User: How does a small helical binder grip a surface where greasy patches lie among lysines, arginines and polar side chains? The target is a mycothiol-dependent maleylpyruvate isomerase metal-binding domain-containing protein from the Terrabacteria group.

Target: MKIESPAFTLDDVKTFMDTYLDRERNLLADRLQHASERLAALAPRIKAEHGDENSQPNAWTAHELLAHLAVLSKFYGVLVHRISTDQLPNMNLLEAVHLRDTVGHQLSQLEPADLVRMTLVDHERTIKTLRTSDPQALRKTAELGDGITMTAEEVARLPLVSHLELHIEQLEKLLA

Starting binder: SINRDFELLVRITEPLVKNPNAEDEDAVEDEKDILMIAELFIKNNKISKEAIEKYKEVKALFERLVKEGRERIKARGGKR

Computed backbone of the complex, before any changes:
């Protein structure tokens, strides 16, 4: 009897999926690490300045944008950790997003250096979660109200990392 | 209103802080940061006495539960 190729087993599929998921979460962690390093490099330029600071009408100042980054990093970092460890109670995302913005306004009253330090610490915690969790843990889901369901990885990828990268570009532009 | 936003903060975070996992130090630190944000609201705004009293109950419960959890870990010989 001639066998042209070995059969693809269920264990082979599981191994392939685990390898892929492990690569994808580490690539996501690398993106977050890079974004965090970009922010740290900008940090010395985010301070109270006298004189003419050019900002677009209706645009955030660099300090306000930094406060927004701080609340994004904490809010979504907490979600990533809690979803992936089965520690998140039910919540309503739309209510939480409104609150997130109000918290961002309160945080804008902190000094830029404190906001940077807080944000970088939150990034380190989320990077740790992304690199050290079982890859399948990041596939766990949360019900976020109003029919919204997200995995921990989706929260890390879209509202955290992609959102952070966008605002870091905005911050670099403000400081240019 | 800012008082309603503070009440929402407490309501949303209460489930997070009333079941702390003392062995998960990152989760405990996140919950401490949430409480710091609540203190910032109180410091910078007029928050009603009723809302502040609710917050104080949640904070006290969190601090007690974390302390008790850490004591249980120490009694098992597994301090973190």
């Amino acid at each position: 009897m001639k066998i042209e190729s070995p059969a693809f087993t269920l264990d082979d599929v599981k191994t392939f999926m685990d390898t892929y998921l492990d690569r994808e979460r580490n690539l996501l962690a690398d993106r977050l690490q890079h974004a965090s390093e970009r922010l740290a490099a900008l940090a010395p330029r985010i301070k109270a300045e006298h004189g003419d600071e050019n900002s677009q009408p209706n645009a955030w100042t660099a300090h306000e944008l930094l406060a927004h980054l701080a609340v994004l990093s904490k809010f979504y970092g907490v979600l990533v950790h809690r979803i992936s460890t089965d520690q998140l109670p039910n919540m309503n995302l739309l209510e939480a997003v409104h609150l997130r913005d109000t918290v961002g306004h309160q945080l804008s009253q902190l000094e830029p250096a404190d906001l940077v330090r807080m944000t970088l610490v939150d990034h380190e915690r989320t990077i740790k979660t992304l690199r050290t969790s079982d890859p399948q843990a990041l596939r766990k889901t949360a019900e976020l109200g109003d029919g919204i369901t997200m995995t921990a990885e989706e929260v890390a990828r879209l509202p955290l990392v992609s959102h952070l990268e966008l605002h870091i570009e905005q911050l670099e532009k403000l400081l240019a | 209103s800012i008082n309603r936003d503070f009440e929402l903060l407490v309501r949303i975070t209460e489930p997070l802080v009333k079941n702390p996992n003392a062995e998960d130090e990152d989760a405990v630190e996140d919950e401490k940061d949430i409480l710091m944000i609540a203190e910032l609201f109180i410091k910078n705004n007029k928050i009603s006495k009723e809302a502040i009293e609710k917050y104080k109950e949640v904070k006290a419960l969190f601090e007690r539960l974390v302390k008790e959890g850490r004591e249980r870990i120490k009694a098992r010989g597994g301090k973190r």

Expert: It has to cover the nonpolar patches while giving nearby charged and polar groups suitable partners. All structures and binding effects here are computed, not measured, and may be mistaken. Residues we discuss up to position 45 are the binder's, and those from 74 onward are the target's.

User: Does binding survive D30V intact?

Expert: No, it is predicted to weaken. Asp30, on the binder's second helix, rests against the target's Val78 and forms a salt bridge with Arg125. Valine keeps only the Val78 contact. Losing the bridge probably costs more than is gained by removing a negative charge near Asp122.

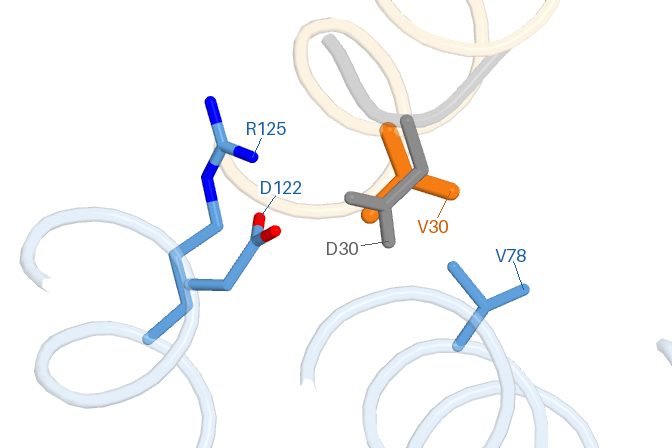
D30V beside the target's Val78, Asp122 and Arg125, with the old side chain gray, the new one orange and target residues blue. In every panel, a dashed line is a polar contact in that particular model; the text counts only contacts that most of the models share.

User: Do D5T and L8I together weaken binding?

Expert: Yes, the prediction is that they do. On the first helix, Asp5 hydrogen-bonds to the target's His98 and Thr102, whereas threonine merely leans on Leu99 and Thr102. Ile8 keeps leucine's contacts with Glu95 and Leu99. The lost hydrogen bonds are a plausible cause, though neither substitution is isolated.

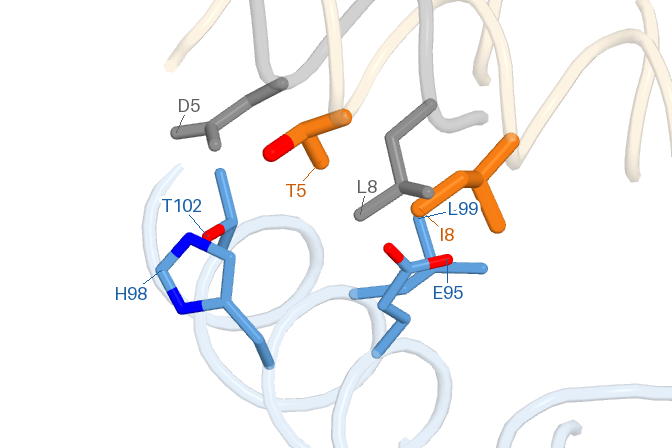
D5T and L8I with the target's Glu95, His98, Leu99 and Thr102.

User: True or false: F41Y makes this a weaker binder.

Expert: True, it is modelled as weaker. Phe41, on the second helix, lies against the target's Thr102, Val103 and Gln106. Tyrosine hydrogen-bonds to Thr102, but it leaves Val103, and the binder's Asp5 loses its own bond to Thr102. The hydroxyl seems to displace good interactions.

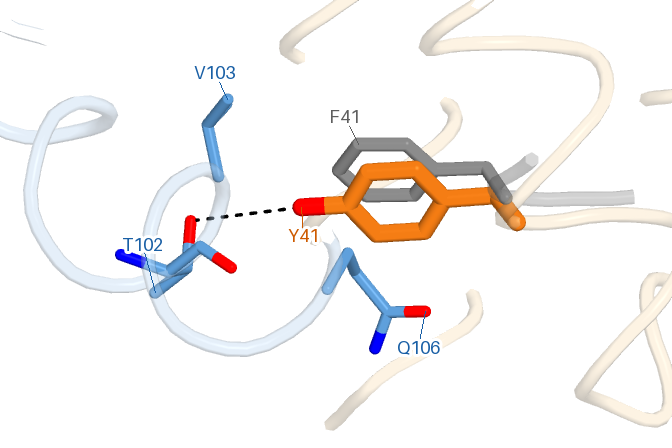
F41Y with the target's Thr102, Val103 and Gln106.

User: What would you expect from L8I with D24E?

Expert: Expect much weaker binding. Asp24, in the binder's loop, hydrogen-bonds to the target's His81 and Gln87, while the longer glutamate only grazes His81. Ile8 keeps Leu99 but loses Glu95, and the binder's Leu16 comes away from Arg82 and Pro89. Either substitution could be responsible.

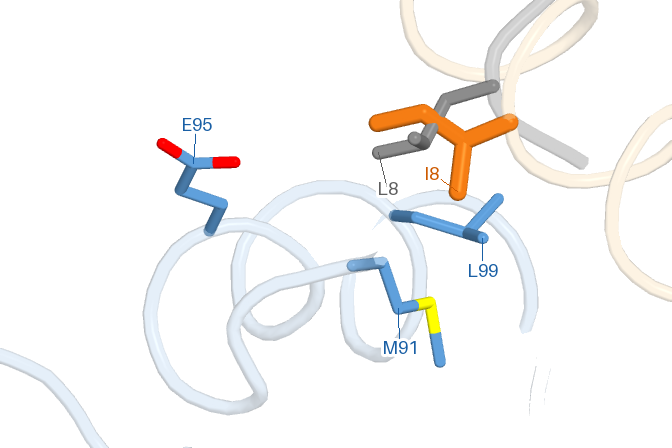
L8I near the target's Met91, Glu95 and Leu99, with the old binder laid onto the new pose.

User: Does A38L reduce affinity for the target?

Expert: No, it raises the predicted affinity, and this mutant becomes the parent sequence. Neither alanine nor leucine at this second-helix position keeps in contact with the target. Elsewhere, the target's Arg125 trades Asp33 for Asp26, and the binder's Asn44 gains a hydrogen bond to Gln106. Leucine may settle the binder's own fold, but the contacts give no direct explanation.

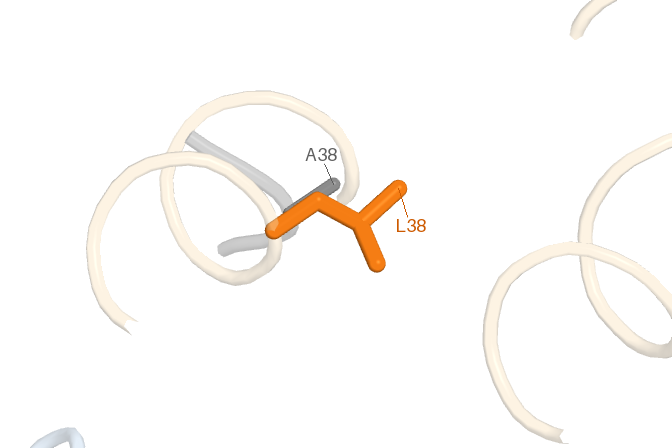
A38L, with no target residue close enough to draw.

User: Does binding survive L9W and A27Y intact?

Expert: No, it is predicted to weaken sharply, and the mutant cannot be placed reliably on the target. In the parent sequence, Leu9 touches the target's Leu99, and Ala27 skims His81 and Arg82. Large rings might crowd either spot, but there are no trustworthy new contacts to check.

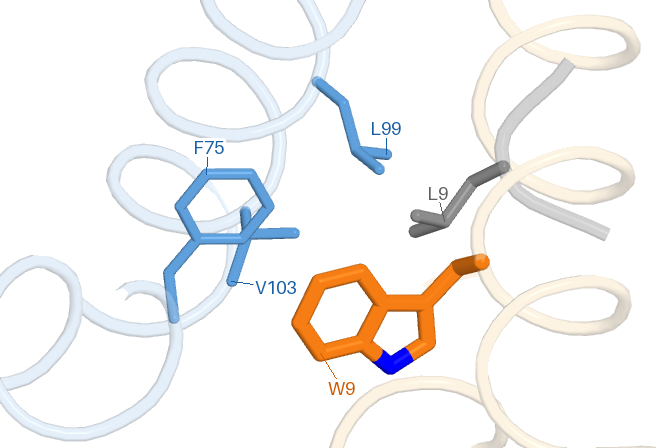
L9W with the target's Phe75, Leu99 and Val103.

User: Does I12V with E29L weaken binding?

Expert: Yes, it is expected to. Shortening Ile12 on the first helix shifts its contact from the target's Ala96 to Leu99. Glu29 rests against Arg125, which leucine hardly reaches, and Asp5 loses its bond to Thr102. Poorer filling or the loss of an acid near arginine could each contribute.

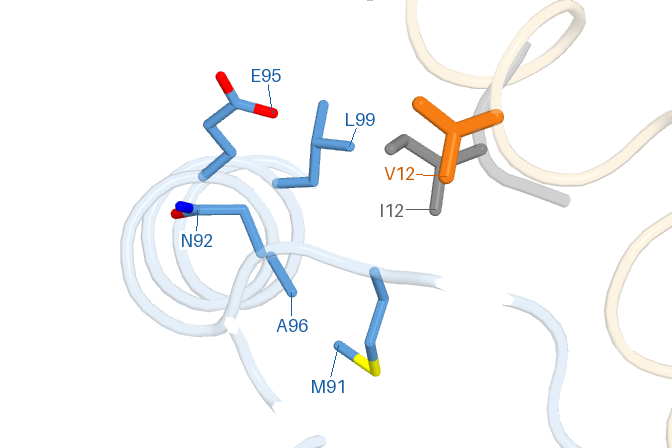
I12V with the target's Met91, Glu95, Ala96 and Leu99.

User: True or false: E29Q with N44L makes a weaker binder.

Expert: True, and the predicted loss is large. Gln29 stays against the target's Arg125, without the charge. Near the end of the second helix, Leu44 trades asparagine's hydrogen bond to Gln106 for contact with Leu107, Gln109 and Leu110. The binder's Asp26 also loses its bridge to Lys128. The added nonpolar contact apparently cannot offset the pair's costs.

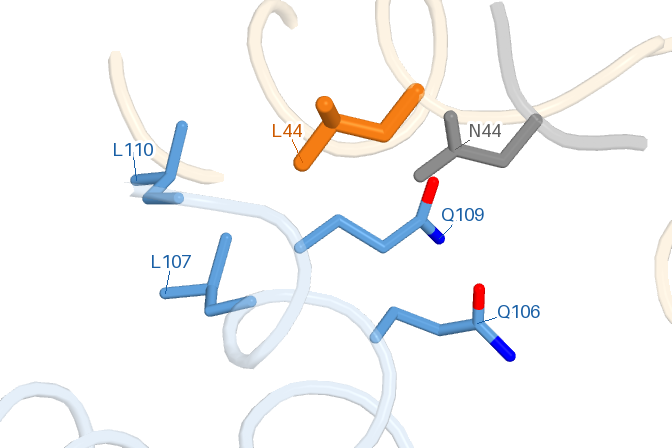
N44L with the target's Gln106, Leu107, Gln109 and Leu110.

User: What would you expect from A27F with I37L?

Expert: Binding is likely to be far weaker. Phe27 presses against the target's Arg82 and Gln87, where alanine made little contact. Leu37 keeps Val103 and adds Leu107, while Glu29 leaves Arg125. The extra contacts don't explain the drop, although both mutants with a ring at 27 fare badly, which suggests a poor fit.

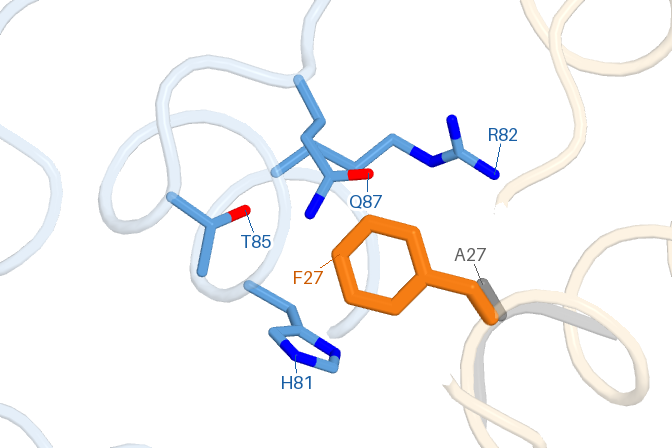
A27F with the target's His81, Arg82, Thr85 and Gln87.

User: Does D24E with D30N reduce affinity?

Expert: No, computed affinity stays about level, and the parent sequence is kept. Glu24 holds the target's His81 but loses Gln87. Asn30 replaces aspartate's salt bridges to Lys74 and Arg125 with hydrogen bonds, and carries no charge to repel Asp122. Set beside valine, this suggests position 30 needs polarity more than charge. D24E is evidently tolerable in this combination.

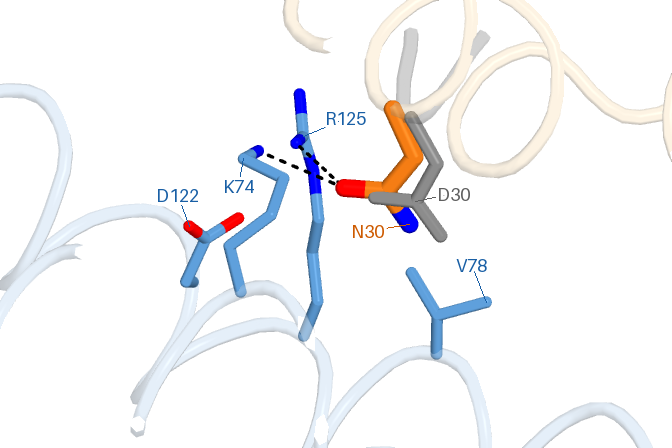
D30N with the target's Lys74, Val78, Asp122 and Arg125.

User: Does binding survive P15A and A27M intact?

Expert: Yes, and it is predicted to improve greatly, making this the new parent sequence. Ala15 keeps proline's contact with the target's Pro89, while Met27 settles against His81, Arg82 and Gln87. The binder's Asn19 now reaches Pro89, and Leu16 gains a backbone hydrogen bond to Arg82, though Asp24 loses Gln87. Removing proline may relax the first helix, and flexible methionine may fit where rings do not, but the credit cannot be divided.

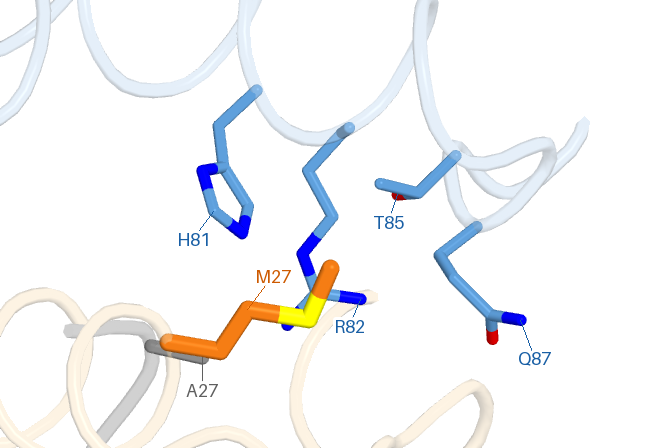
A27M with the target's His81, Arg82, Thr85 and Gln87.

User: Does N44Y weaken binding?

Expert: No, modelled binding looks unaffected, so the parent sequence stays. Tyrosine gives up the hydrogen bond to the target's Gln106 and lies against Gln109. That bond seems dispensable, so its loss alone probably does not explain the E29Q and N44L result.

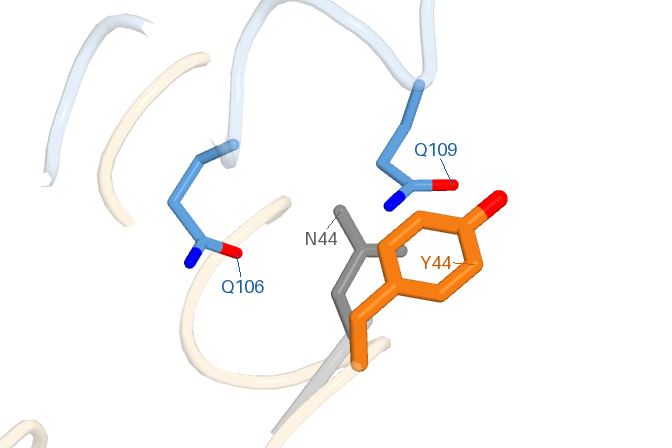
N44Y with the target's Gln106 and Gln109.

User: True or false: L16R with N21D makes a weaker binder.

Expert: True, much weaker by prediction. Leu16 nestles against the target's Arg82 and Pro89, with a backbone hydrogen bond to Arg82. Arginine loses all this and puts positive charge beside positive charge, and other first-helix contacts fall away. In the loop, Asp21 loses only asparagine's faint touch on Gln87. Repulsion is the likelier cause, though it is not isolated.

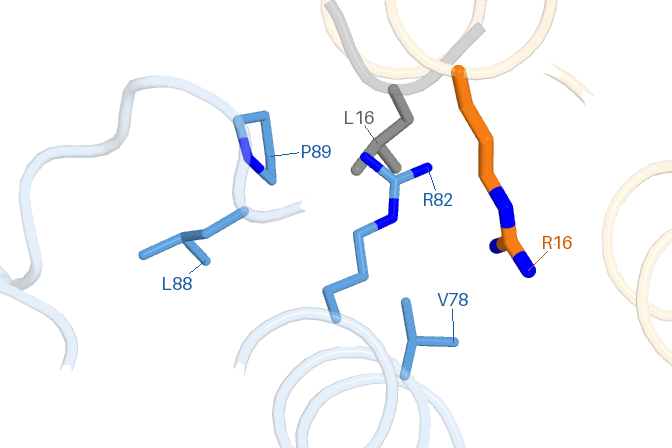
L16R with the target's Val78, Arg82, Leu88 and Pro89.

User: What would you expect from A15G with E29D?

Expert: Expect roughly unchanged binding, and no change of parent sequence. Gly15 only brushes the target's Pro89 and Met91, while Asp29 forms a salt bridge with Arg125, which glutamate scarcely reached. A loss and a gain may cancel, or both may be minor.

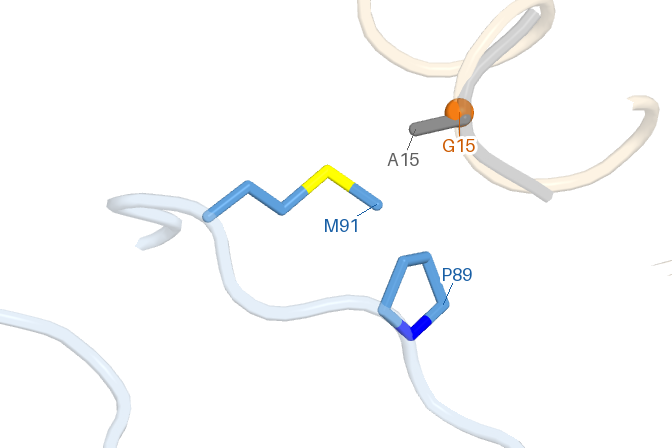
A15G with the target's Pro89 and Met91.

User: Does P20M with M27V reduce affinity?

Expert: No, it raises the computed affinity, and both substitutions enter the parent sequence. Met20, in the loop, grazes the target's Arg82 and Gln87 as proline did, and Val27 makes lighter contact than methionine with His81, Arg82 and Gln87. However, Asn21 gains a backbone hydrogen bond to Gln87, and Asp24 recovers its bond there. A freer loop, a smaller neighbor or both may let these form.

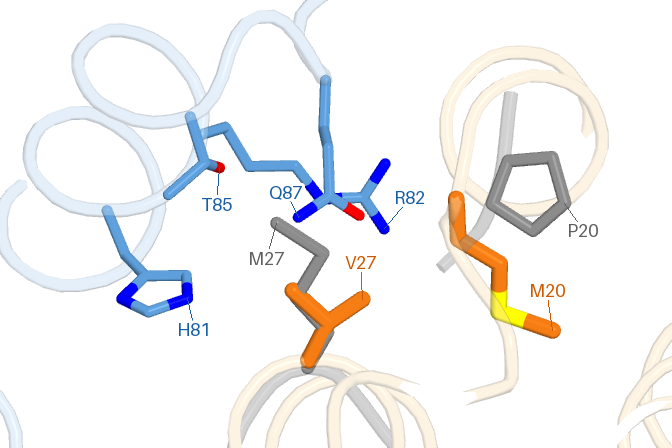
P20M and M27V with the target's His81, Arg82, Thr85 and Gln87.

User: Does binding survive L8V intact?

Expert: Yes, predicted binding is about the same, and the parent sequence stands. Valine keeps the target's Leu99 and swaps Ala96 for Glu95. The binder's Ile12 picks up Ala96 and Arg11 bridges to Glu95, perhaps offsetting Asp5's lost bond to His98.

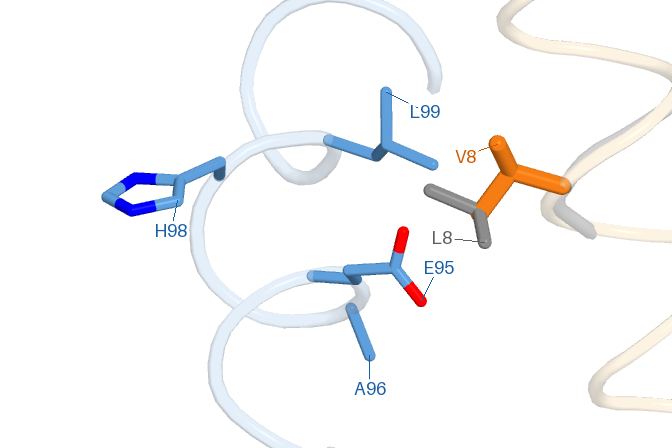
L8V with the target's Glu95, Ala96, His98 and Leu99.

User: Does A15S with L40Q weaken binding?

Expert: No, it looks unaffected in the prediction, and neither substitution is kept. Ser15 still touches the target's Pro89. Gln40, on the second helix, keeps Leu110 but loses leucine's contacts with Gln106 and Leu107, which suggests this edge is forgiving.

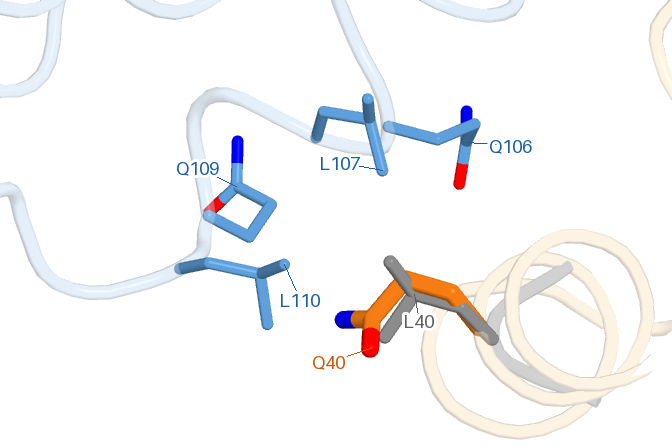
L40Q with the target's Gln106, Leu107, Gln109 and Leu110.

User: Which design comes out best, and what does this target want?

Expert: The best carries P15A, P20M, A27V and A38L. It is predicted to bind far better than the starting binder, with a confidently modelled interface.

Final binder: SINRDFELLVRITEALVKNMNAEDEDVVEDEKDILMILELFIKNNKISKEAIEKYKEVKALFERLVKEGRERIKARGGKR

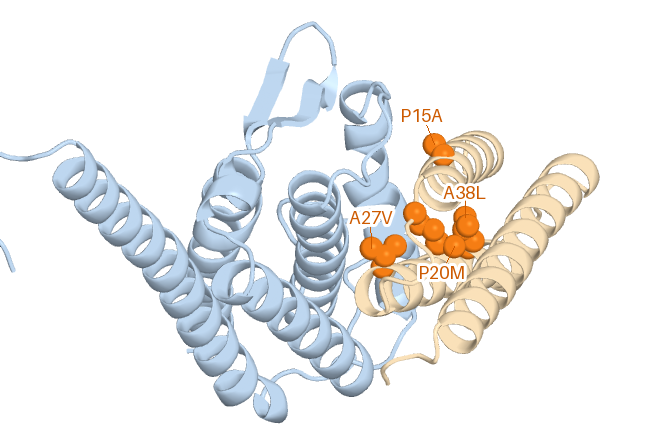
The whole final complex, with the target pale blue, the binder pale orange and side chains that differ from the start as orange spheres.

The predictions favor nonpolar side chains at binder positions 8, 9, 12, 16, 37 and 41, covering the target's Met91, Ala96, Leu99, Val103 and their surroundings. They favor acids at 26, 31 and 33 facing Lys128, Arg82, Lys74 and Arg125, with aspartate or asparagine at 30. Asp5 supplies hydrogen bonds to His98 and Thr102, and Asp24 to His81 and Gln87.

The improved designs have leucine at 38, a small residue replacing proline at 15, methionine at 20, and valine or methionine at 27. Positions 40 and 44 allow some variation. The predictions disfavor valine at 30 and tyrosine at 41. On the less certain evidence of paired substitutions, they also argue against large rings at 9 or 27, isoleucine at 8, and positive charge at 16 beside the target's Arg82.